Researcher: The target is a NifU family protein from Fervidicoccus, possibly one domain of it: MRTEEIFEKAREEYNKYRDPEARAEIVEVDEGKGEAVIKIEGSFCRTCGVDDWIDDFKYVLEDLGVKAKIVEYEIYHERDEAKARFRIEIPKK

The starting nanobody, numbered sequentially like the target, is: QVQLVESGGGLVQAGGSLRLSCAASGRTERIRAMGWFRQAPGKEREIVGAIRWRRGRTYYADSVRGRVTISRDYAQNTVYLQMNSLKPEDTAVYYCAAARYLAYLVGRNPGDADYWGQGTQVTVSS

Structure prediction before any mutation:
Amino acid sequence: MRTEEIFEKAREEYNKYRDPEARAEIVEVDEGKGEAVIKIEGSFCRTCGVDDWIDDFKYVLEDLGVKAKIVEYEIYHERDEAKARFRIEIPKK
Amino acid sequence: QVQLVESGGGLVQAGGSLRLSCAASGRTERIRAMGWFRQAPGKEREIVGAIRWRRGRTYYADSVRGRVTISRDYAQNTVYLQMNSLKPEDTAVYYCAAARYLAYLVGRNPGDADYWGQGTQVTVSS
Repeated sequence: MRTEEIFEKAREEYNKYRDPEARAEIVEVDEGKGEAVIKIEGSFCRTCGVDDWIDDFKYVLEDLGVKAKIVEYEIYHERDEAKARFRIEIPKK
Repeated sequence: QVQLVESGGGLVQAGGSLRLSCAASGRTERIRAMGWFRQAPGKEREIVGAIRWRRGRTYYADSVRGRVTISRDYAQNTVYLQMNSLKPEDTAVYYCAAARYLAYLVGRNPGDADYWGQGTQVTVSS
């Protein structure tokens, strides 16, 4: 199971239940590091904690069976947008 | 599975206070947010507020502005709703809800909480 496939599944699950308040897109994937940059757009910047919406993406990844970490993120209030870099680790079985 | 059991509802006079409790049991390790909803007769169910389980950050609907407090007890897997300065319009069935993700409670996707309690009636008399 490849990094890109896991992030695409997470994006799909995230968007199923959070759109239109928050919507996630994959900006880039780094298979070598097991990372992806995710853009999250929505109204969260005005009325609730942006870190809560970013944390939810991490939790979706964890529920898909990987260890996940938020590496860094940046919030762009003027565009109702955040970008977050996640790193995953797939447990060996 | 997760079971949610509410308690603390009842009849109270306007201006009074009431504290609701909701105990969660079962497989709770993936619950990341809990909250309270209410439904008055003839109205849609509405959020009262929510709490992030681990971090404790709270969210409240404008309709209860300054009159309610949500707290939790980690050891007992219990969330509380303290309601003060109660008004007749606060009369409703109050529901505890729990979710894997905060957005399931505070988002616009209808009915998306993973687990619901049975509801407890709060009646505020004038």

Modeller: All structures and outcomes here are computed predictions, untested by experiment.

Researcher: What does R52Y+Y101T do to the nanobody?

Modeller: R52, in CDR2, forms salt bridges with target D52 and D55. Y101, in CDR3, lies against target R18, Y59, V60 and D63. Predicted binding is reduced, and no reliable pose emerges. Threonine probably cannot cover the ring's broad footprint, though either change could be responsible.

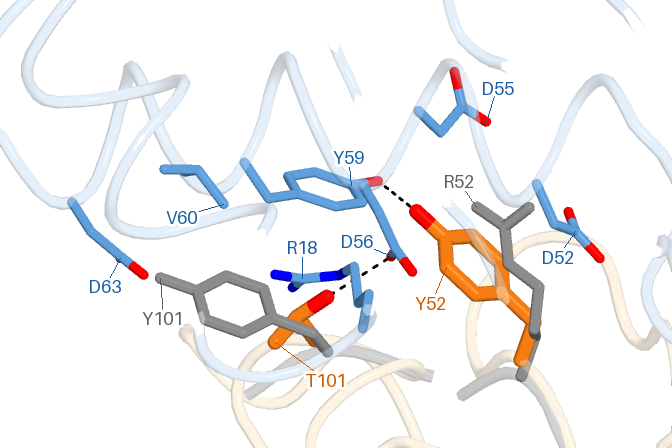
R52Y+Y101T beside target D52, D55, Y59 and D63, with old side chains gray, new ones orange and target residues blue. Throughout, dashed lines are the polar contacts of just the one model drawn; the text counts only contacts that most of the models share.

Researcher: And R52K+R100K?

Modeller: R52 has those two salt bridges plus a hydrogen bond to target Y59, while R100 in CDR3 grazes target D63. Predicted binding is essentially unchanged, so the starting design remains the current lead. K52 keeps both bridges but loses the hydrogen bond, which therefore seems dispensable.

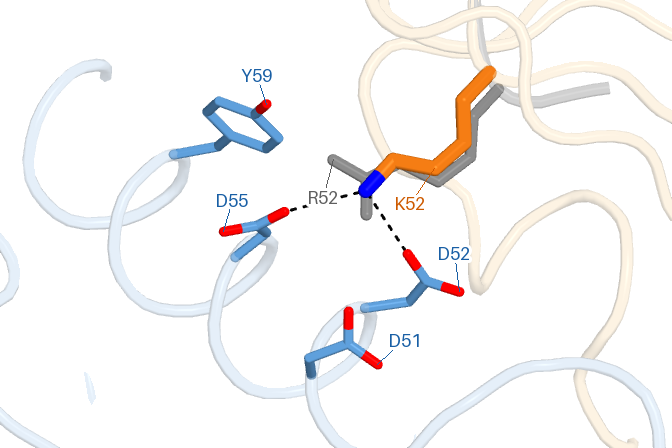
R52K with target D51, D52, D55 and Y59.

Researcher: What about R32V+Y59D?

Modeller: R32, in CDR1, rests on target Y59 and pairs with target E62 and D63. The binder's own Y59, in CDR2, contacts target C48 and D52. Predicted affinity is lower, with the pose uncertain. Removing a positive charge and adding a negative one likely suits this acidic surface poorly.

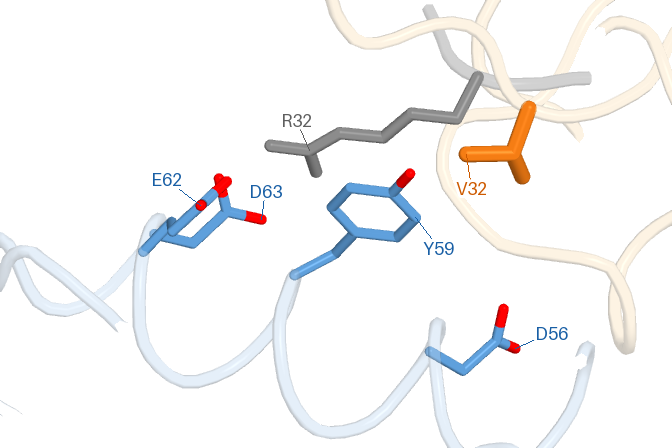
R32V near target Y59, E62 and D63.

Researcher: How does R108K+N109W fare?

Modeller: In CDR3, R108 leans on target P20 and E21, with a backbone hydrogen bond to E21; N109 has no lasting contact. The pair is predicted to diminish binding and yields no dependable pose. Lysine preserves the charge, so tryptophan's bulk is a plausible but unproven cause.

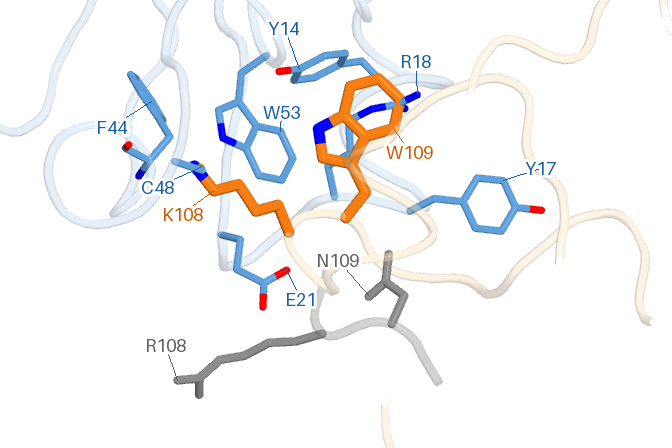
R108K+N109W overlaid on the earlier pose, near target Y17, R18 and E21.

Researcher: What happens with R100T+Y101E?

Modeller: R100 only brushes target D63, whereas Y101 packs against it and hydrogen-bonds to it. Predicted binding is reduced, without a convincing pose. Glutamate would replace the ring with a negative charge beside target D56 and D63, probably causing repulsion.

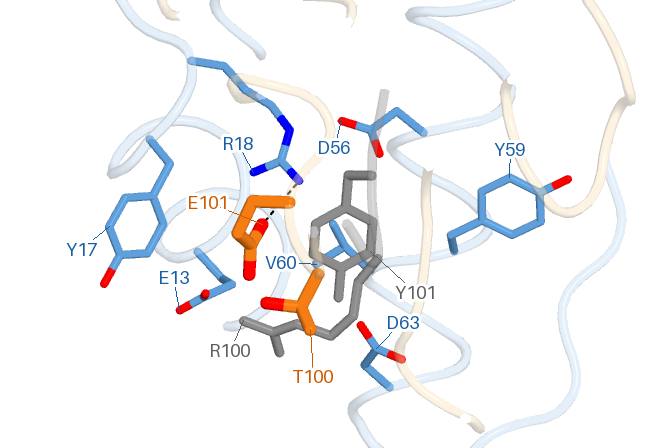
R100T+Y101E among target R18, D56, Y59 and D63.

Researcher: And E29D+N109H?

Modeller: Neither E29, in CDR1, nor N109 touches the target consistently. Predicted affinity stays about level, and neither change is kept. D29 still makes no steady contact and H109 merely skims target Y17, so the interface hardly differs.

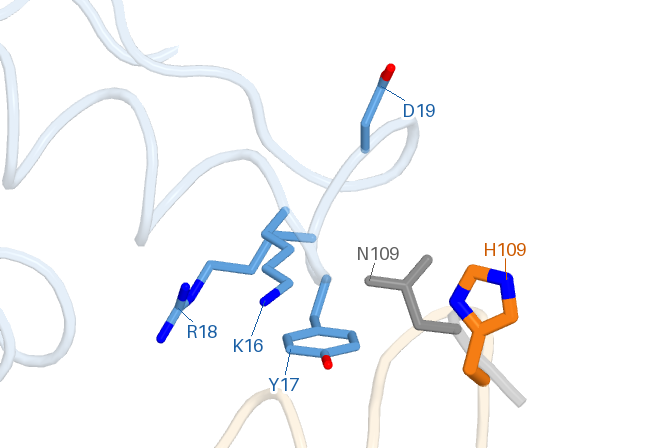
N109H beside target Y17 and R18.

Researcher: What does R54V+R57D do?

Modeller: Both sit in CDR2. R54 is near the like charge of target K58, and R57 forms salt bridges with target D51 and D52. Predicted affinity is lower, and the placement becomes unreliable. An aspartate facing two target aspartates may outweigh any relief from removing R54's charge.

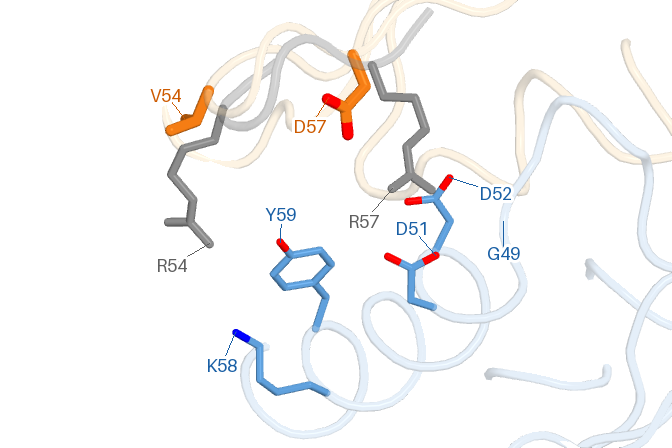
R54V+R57D near target D51, D52 and K58.

Researcher: How about R52S+R57T?

Modeller: These two arginines both pair with target D52, and between them also with D51 and D55. Predicted binding is improved, making this candidate the current lead. S52 and T57 each hydrogen-bond to target D52, and binder R55 now packs against target D51. Small hydroxyl side chains may satisfy this aspartate with less crowding than a cluster of arginines.

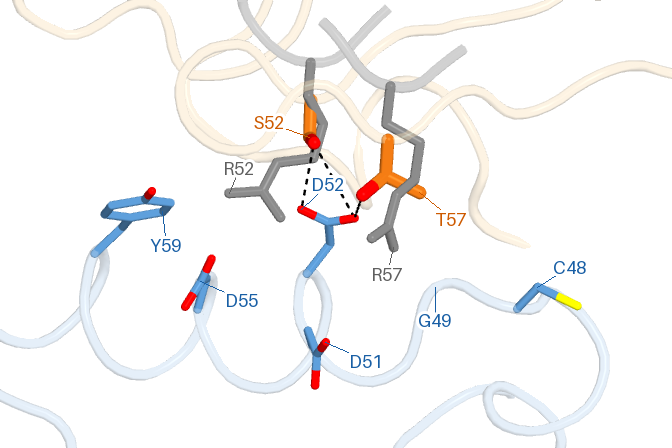
R52S+R57T around target D51, D52 and D55.

Researcher: From there, what about P110A+D112N?

Modeller: Neither of these CDR3 residues has a steady target contact. The pair is predicted to boost binding and joins the current lead. N112 just reaches target Y17, binder N109 gains a hydrogen bond to that residue's backbone, and binder Y101 now also contacts target D56. Losing a rigid proline and a negative charge may let the loop settle closer, though their shares are unknown.

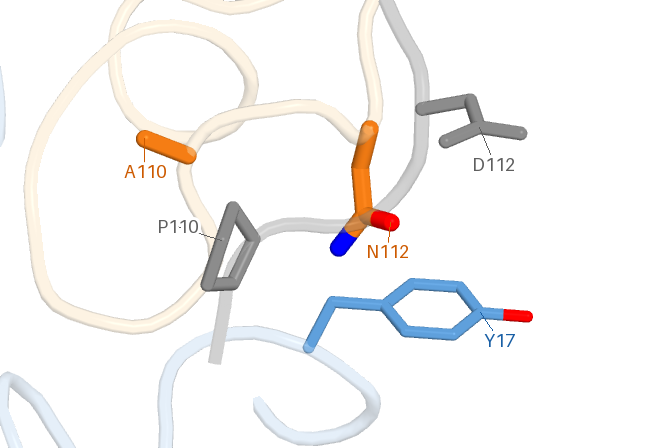
P110A+D112N with target Y17.

Researcher: What comes of L102P+A103L?

Modeller: In CDR3, L102 touches target D52, and A103 sits against target R18 and W53. Both hydrogen-bond to target D56 through their backbones. Predicted affinity is much lower. P102 shifts to target Y59 and L103 meets target W53 and D56, but both backbone bonds vanish, as do those from binder S52 and T57 to target D52. Proline has no backbone NH to donate, and leucine may be too large for alanine's niche.

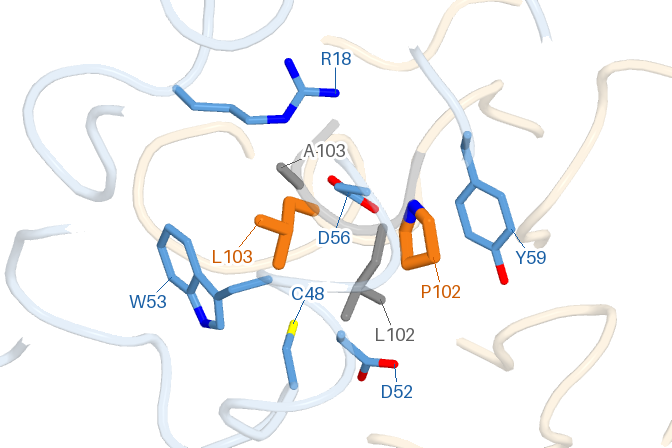
L102P+A103L among target R18, D52, W53, D56 and Y59.

Researcher: And Y101R+N109L?

Modeller: Y101 spans target R18, D56, Y59, V60 and D63, while N109 bonds to the backbone of target Y17. Predicted binding is sharply reduced. R101 retains only target V60, and L109 touches target Y17 without the hydrogen bond. Despite the nearby acids, position 101 seems to need a ring more than a positive charge.

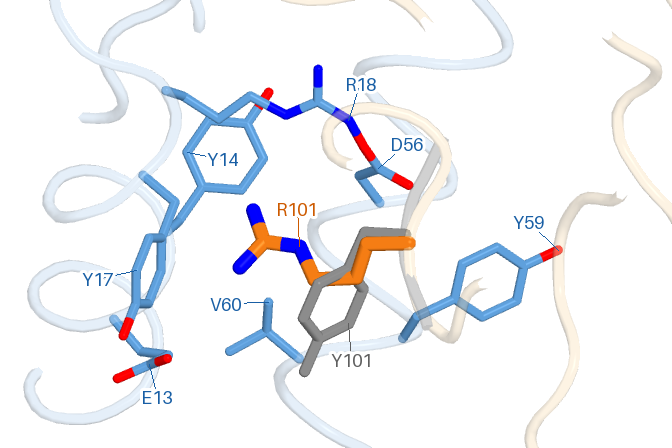
Y101R near target R18, D56, Y59 and V60.

Researcher: What about R32M+N109V?

Modeller: R32 bridges to target E62 and D63 while lying on target Y59, and N109 has its bond to target Y17. This is predicted to diminish binding greatly. M32 and V109 still pack on those tyrosines, but the salt bridges and hydrogen bond are gone, and binder Y101 leaves target D56. Nonpolar contact apparently cannot replace the polar links.

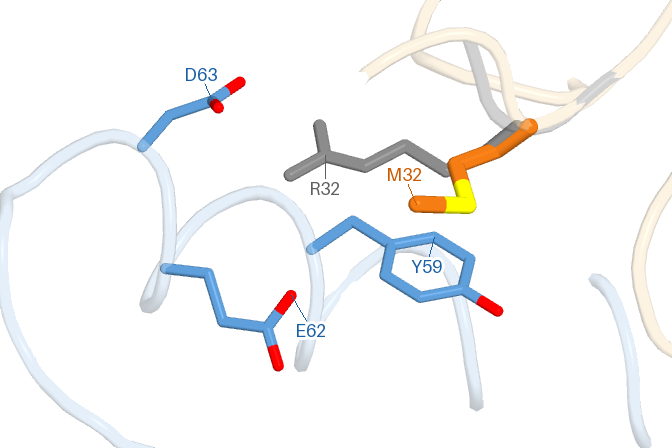
R32M facing target Y59, E62 and D63.

Researcher: How does R54H+L102Y fare?

Modeller: R54 touches target Y59 and lies close to the positive K58. L102 packs only on target D52, with its backbone bonded to D56. Predicted affinity is much higher, and this becomes the current lead. Y102 keeps that bond and spreads across target G49, D52 and W53, while H54 only grazes target Y59. Binder R55 loses a salt bridge to target D51 but packs on D52. The ring probably fills space that leucine leaves empty, and easing repulsion from target K58 may also help.

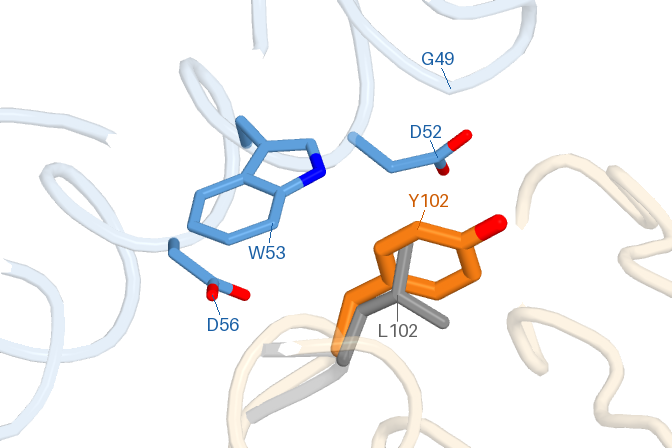
L102Y with target G49, D52, W53 and D56.

Researcher: What does R32L+Y102S do?

Modeller: R32 holds target E62 and D63, and Y102 covers target G49, D52 and W53. Predicted binding is greatly reduced, leaving no trustworthy pose. Leucine cannot form salt bridges and serine is far smaller than the ring, so two anchors likely weaken at once.

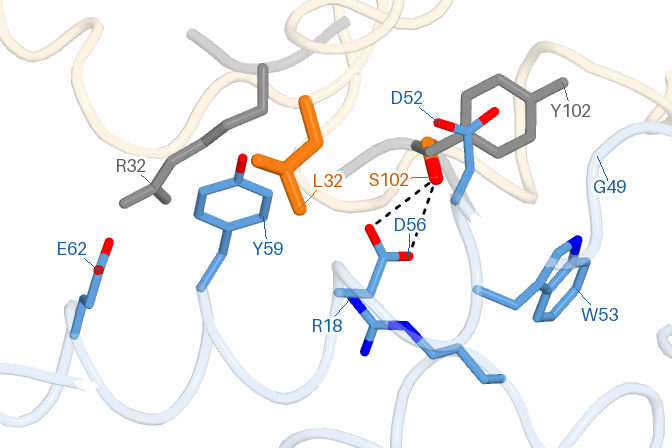
R32L+Y102S near target G49, D52, W53, Y59 and E62.

Researcher: And R32N+Y102H?

Modeller: These replace the same arginine at the target's acidic pair and the same tyrosine beside target W53. Predicted affinity is far lower. N32 keeps only target Y59, H102 misses target G49, and binder T57 loses its bond to target D52. New salt bridges, from binder R55 to target D51 and binder R100 to target D63, do not compensate. A neutral amide and a smaller ring seem to be weak substitutes.

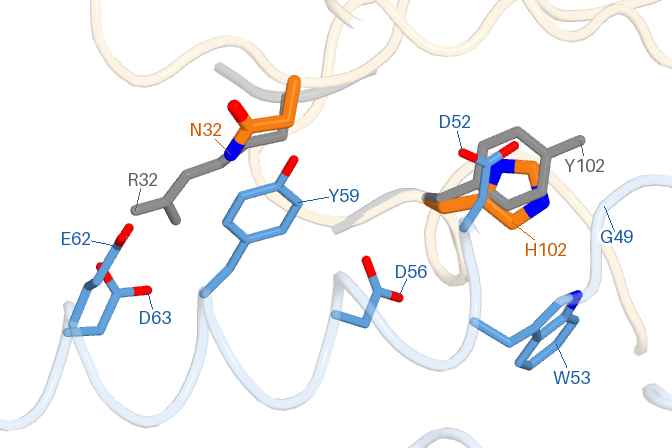
R32N+Y102H with target G49, D52, W53, E62 and D63.

Researcher: What about Y102L+N112D?

Modeller: Both restore starting residues, where Y102 covers target G49, D52 and W53 and N112 lightly touches target Y17. Predicted binding is strongly reduced. L102 loses target G49 and W53, D112 has no steady contact, and binder Y101 slips off target D56. Since H54 remains, that histidine alone appears insufficient to sustain the earlier gains.

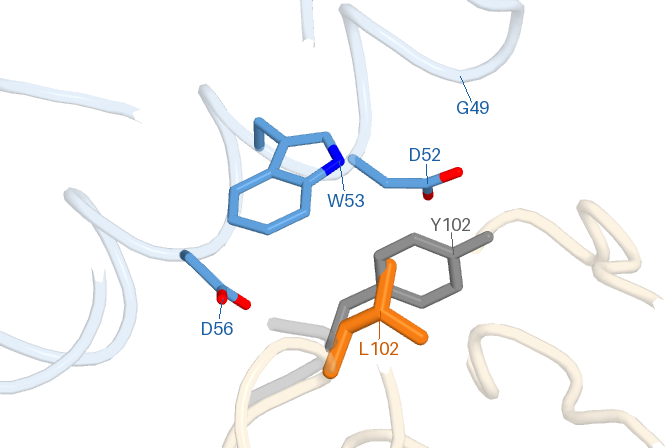
Y102L against target G49, D52, W53 and D56.

Researcher: And Y102L+R108L?

Modeller: Y102 has that same patch, and R108 hydrogen-bonds through its backbone to target E21. The pair is predicted to diminish binding. L108 keeps the bond and packs on target P20 and E21, but L102 again loses target G49 and W53, and binder V106 also leaves W53. The shared loss in both leucine candidates points to the ring at 102, although neither changes it alone.

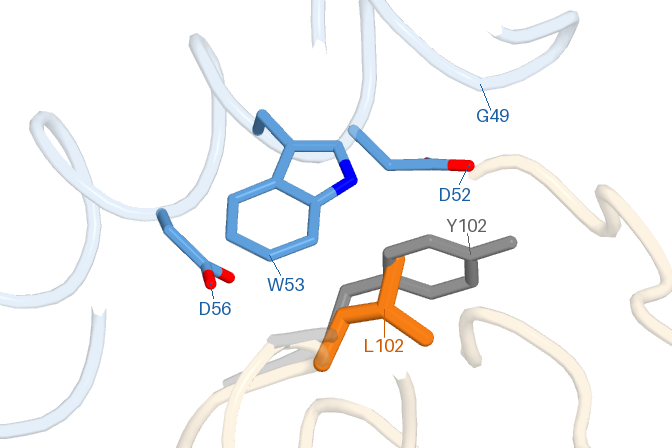
Y102L beside target G49, D52, W53 and D56.

Researcher: What happens with Y101V+G107D?

Modeller: Y101 reaches from target R18 to D63, and G107 in CDR3 lies just within reach of target E21 and W53. Predicted affinity is much lower, with no credible pose. Valine lacks the ring's reach and hydroxyl, and aspartate adds bulk and negative charge near target E21; either could explain it.

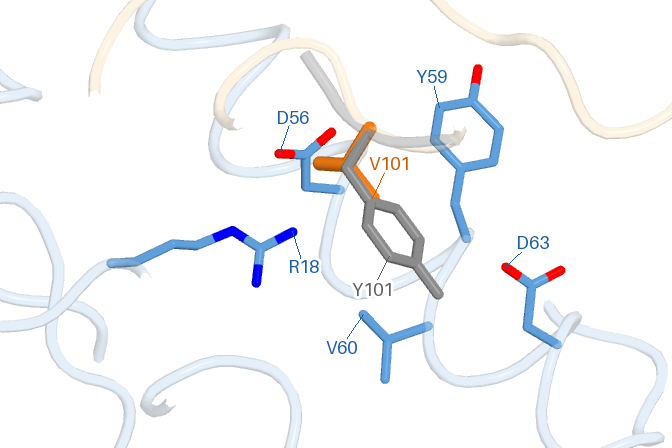
Y101V overlaid on the earlier pose, near target R18, D56, Y59, V60 and D63.

Researcher: Which design is best overall?

Modeller: The one carrying R52S+R54H+R57T+L102Y+P110A+D112N. Its predicted binding is greatly improved over the start, and its interface is modelled with confidence. The sequence is: QVQLVESGGGLVQAGGSLRLSCAASGRTERIRAMGWFRQAPGKEREIVGAISWHRGTTYYADSVRGRVTISRDYAQNTVYLQMNSLKPEDTAVYYCAAARYYAYLVGRNAGNADYWGQGTQVTVSS

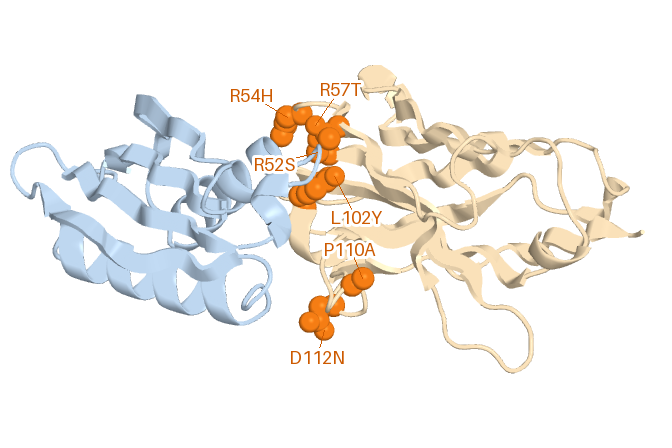
The whole final complex, with the target pale blue, the binder pale orange and side chains differing from the start as orange spheres.

Researcher: So what does this target want from a binder?

Modeller: The predictions favor two tyrosines in CDR3: binder Y101 across target R18, D56, Y59, V60 and D63, and binder Y102 over target G49, D52 and W53. They also favor keeping A103 small and the backbone at 102 and 103 free to bond to target D56. Binder Y104 and N109 secure the edge at target Y17, where an amide at 109 can bond to the backbone.

Positive charge is favored at particular sites: binder R32 at target E62 and D63, R30 at D63, and R55 at D52 and D55. At binder positions 52 and 57, small hydroxyl side chains bonding to target D52 do better together than arginines.

Because the changes come in pairs, individual effects remain inferences. Still, the predictions argue against new acidic residues facing this acidic surface, proline at 102, neutral replacements for R32, and giving up either central tyrosine.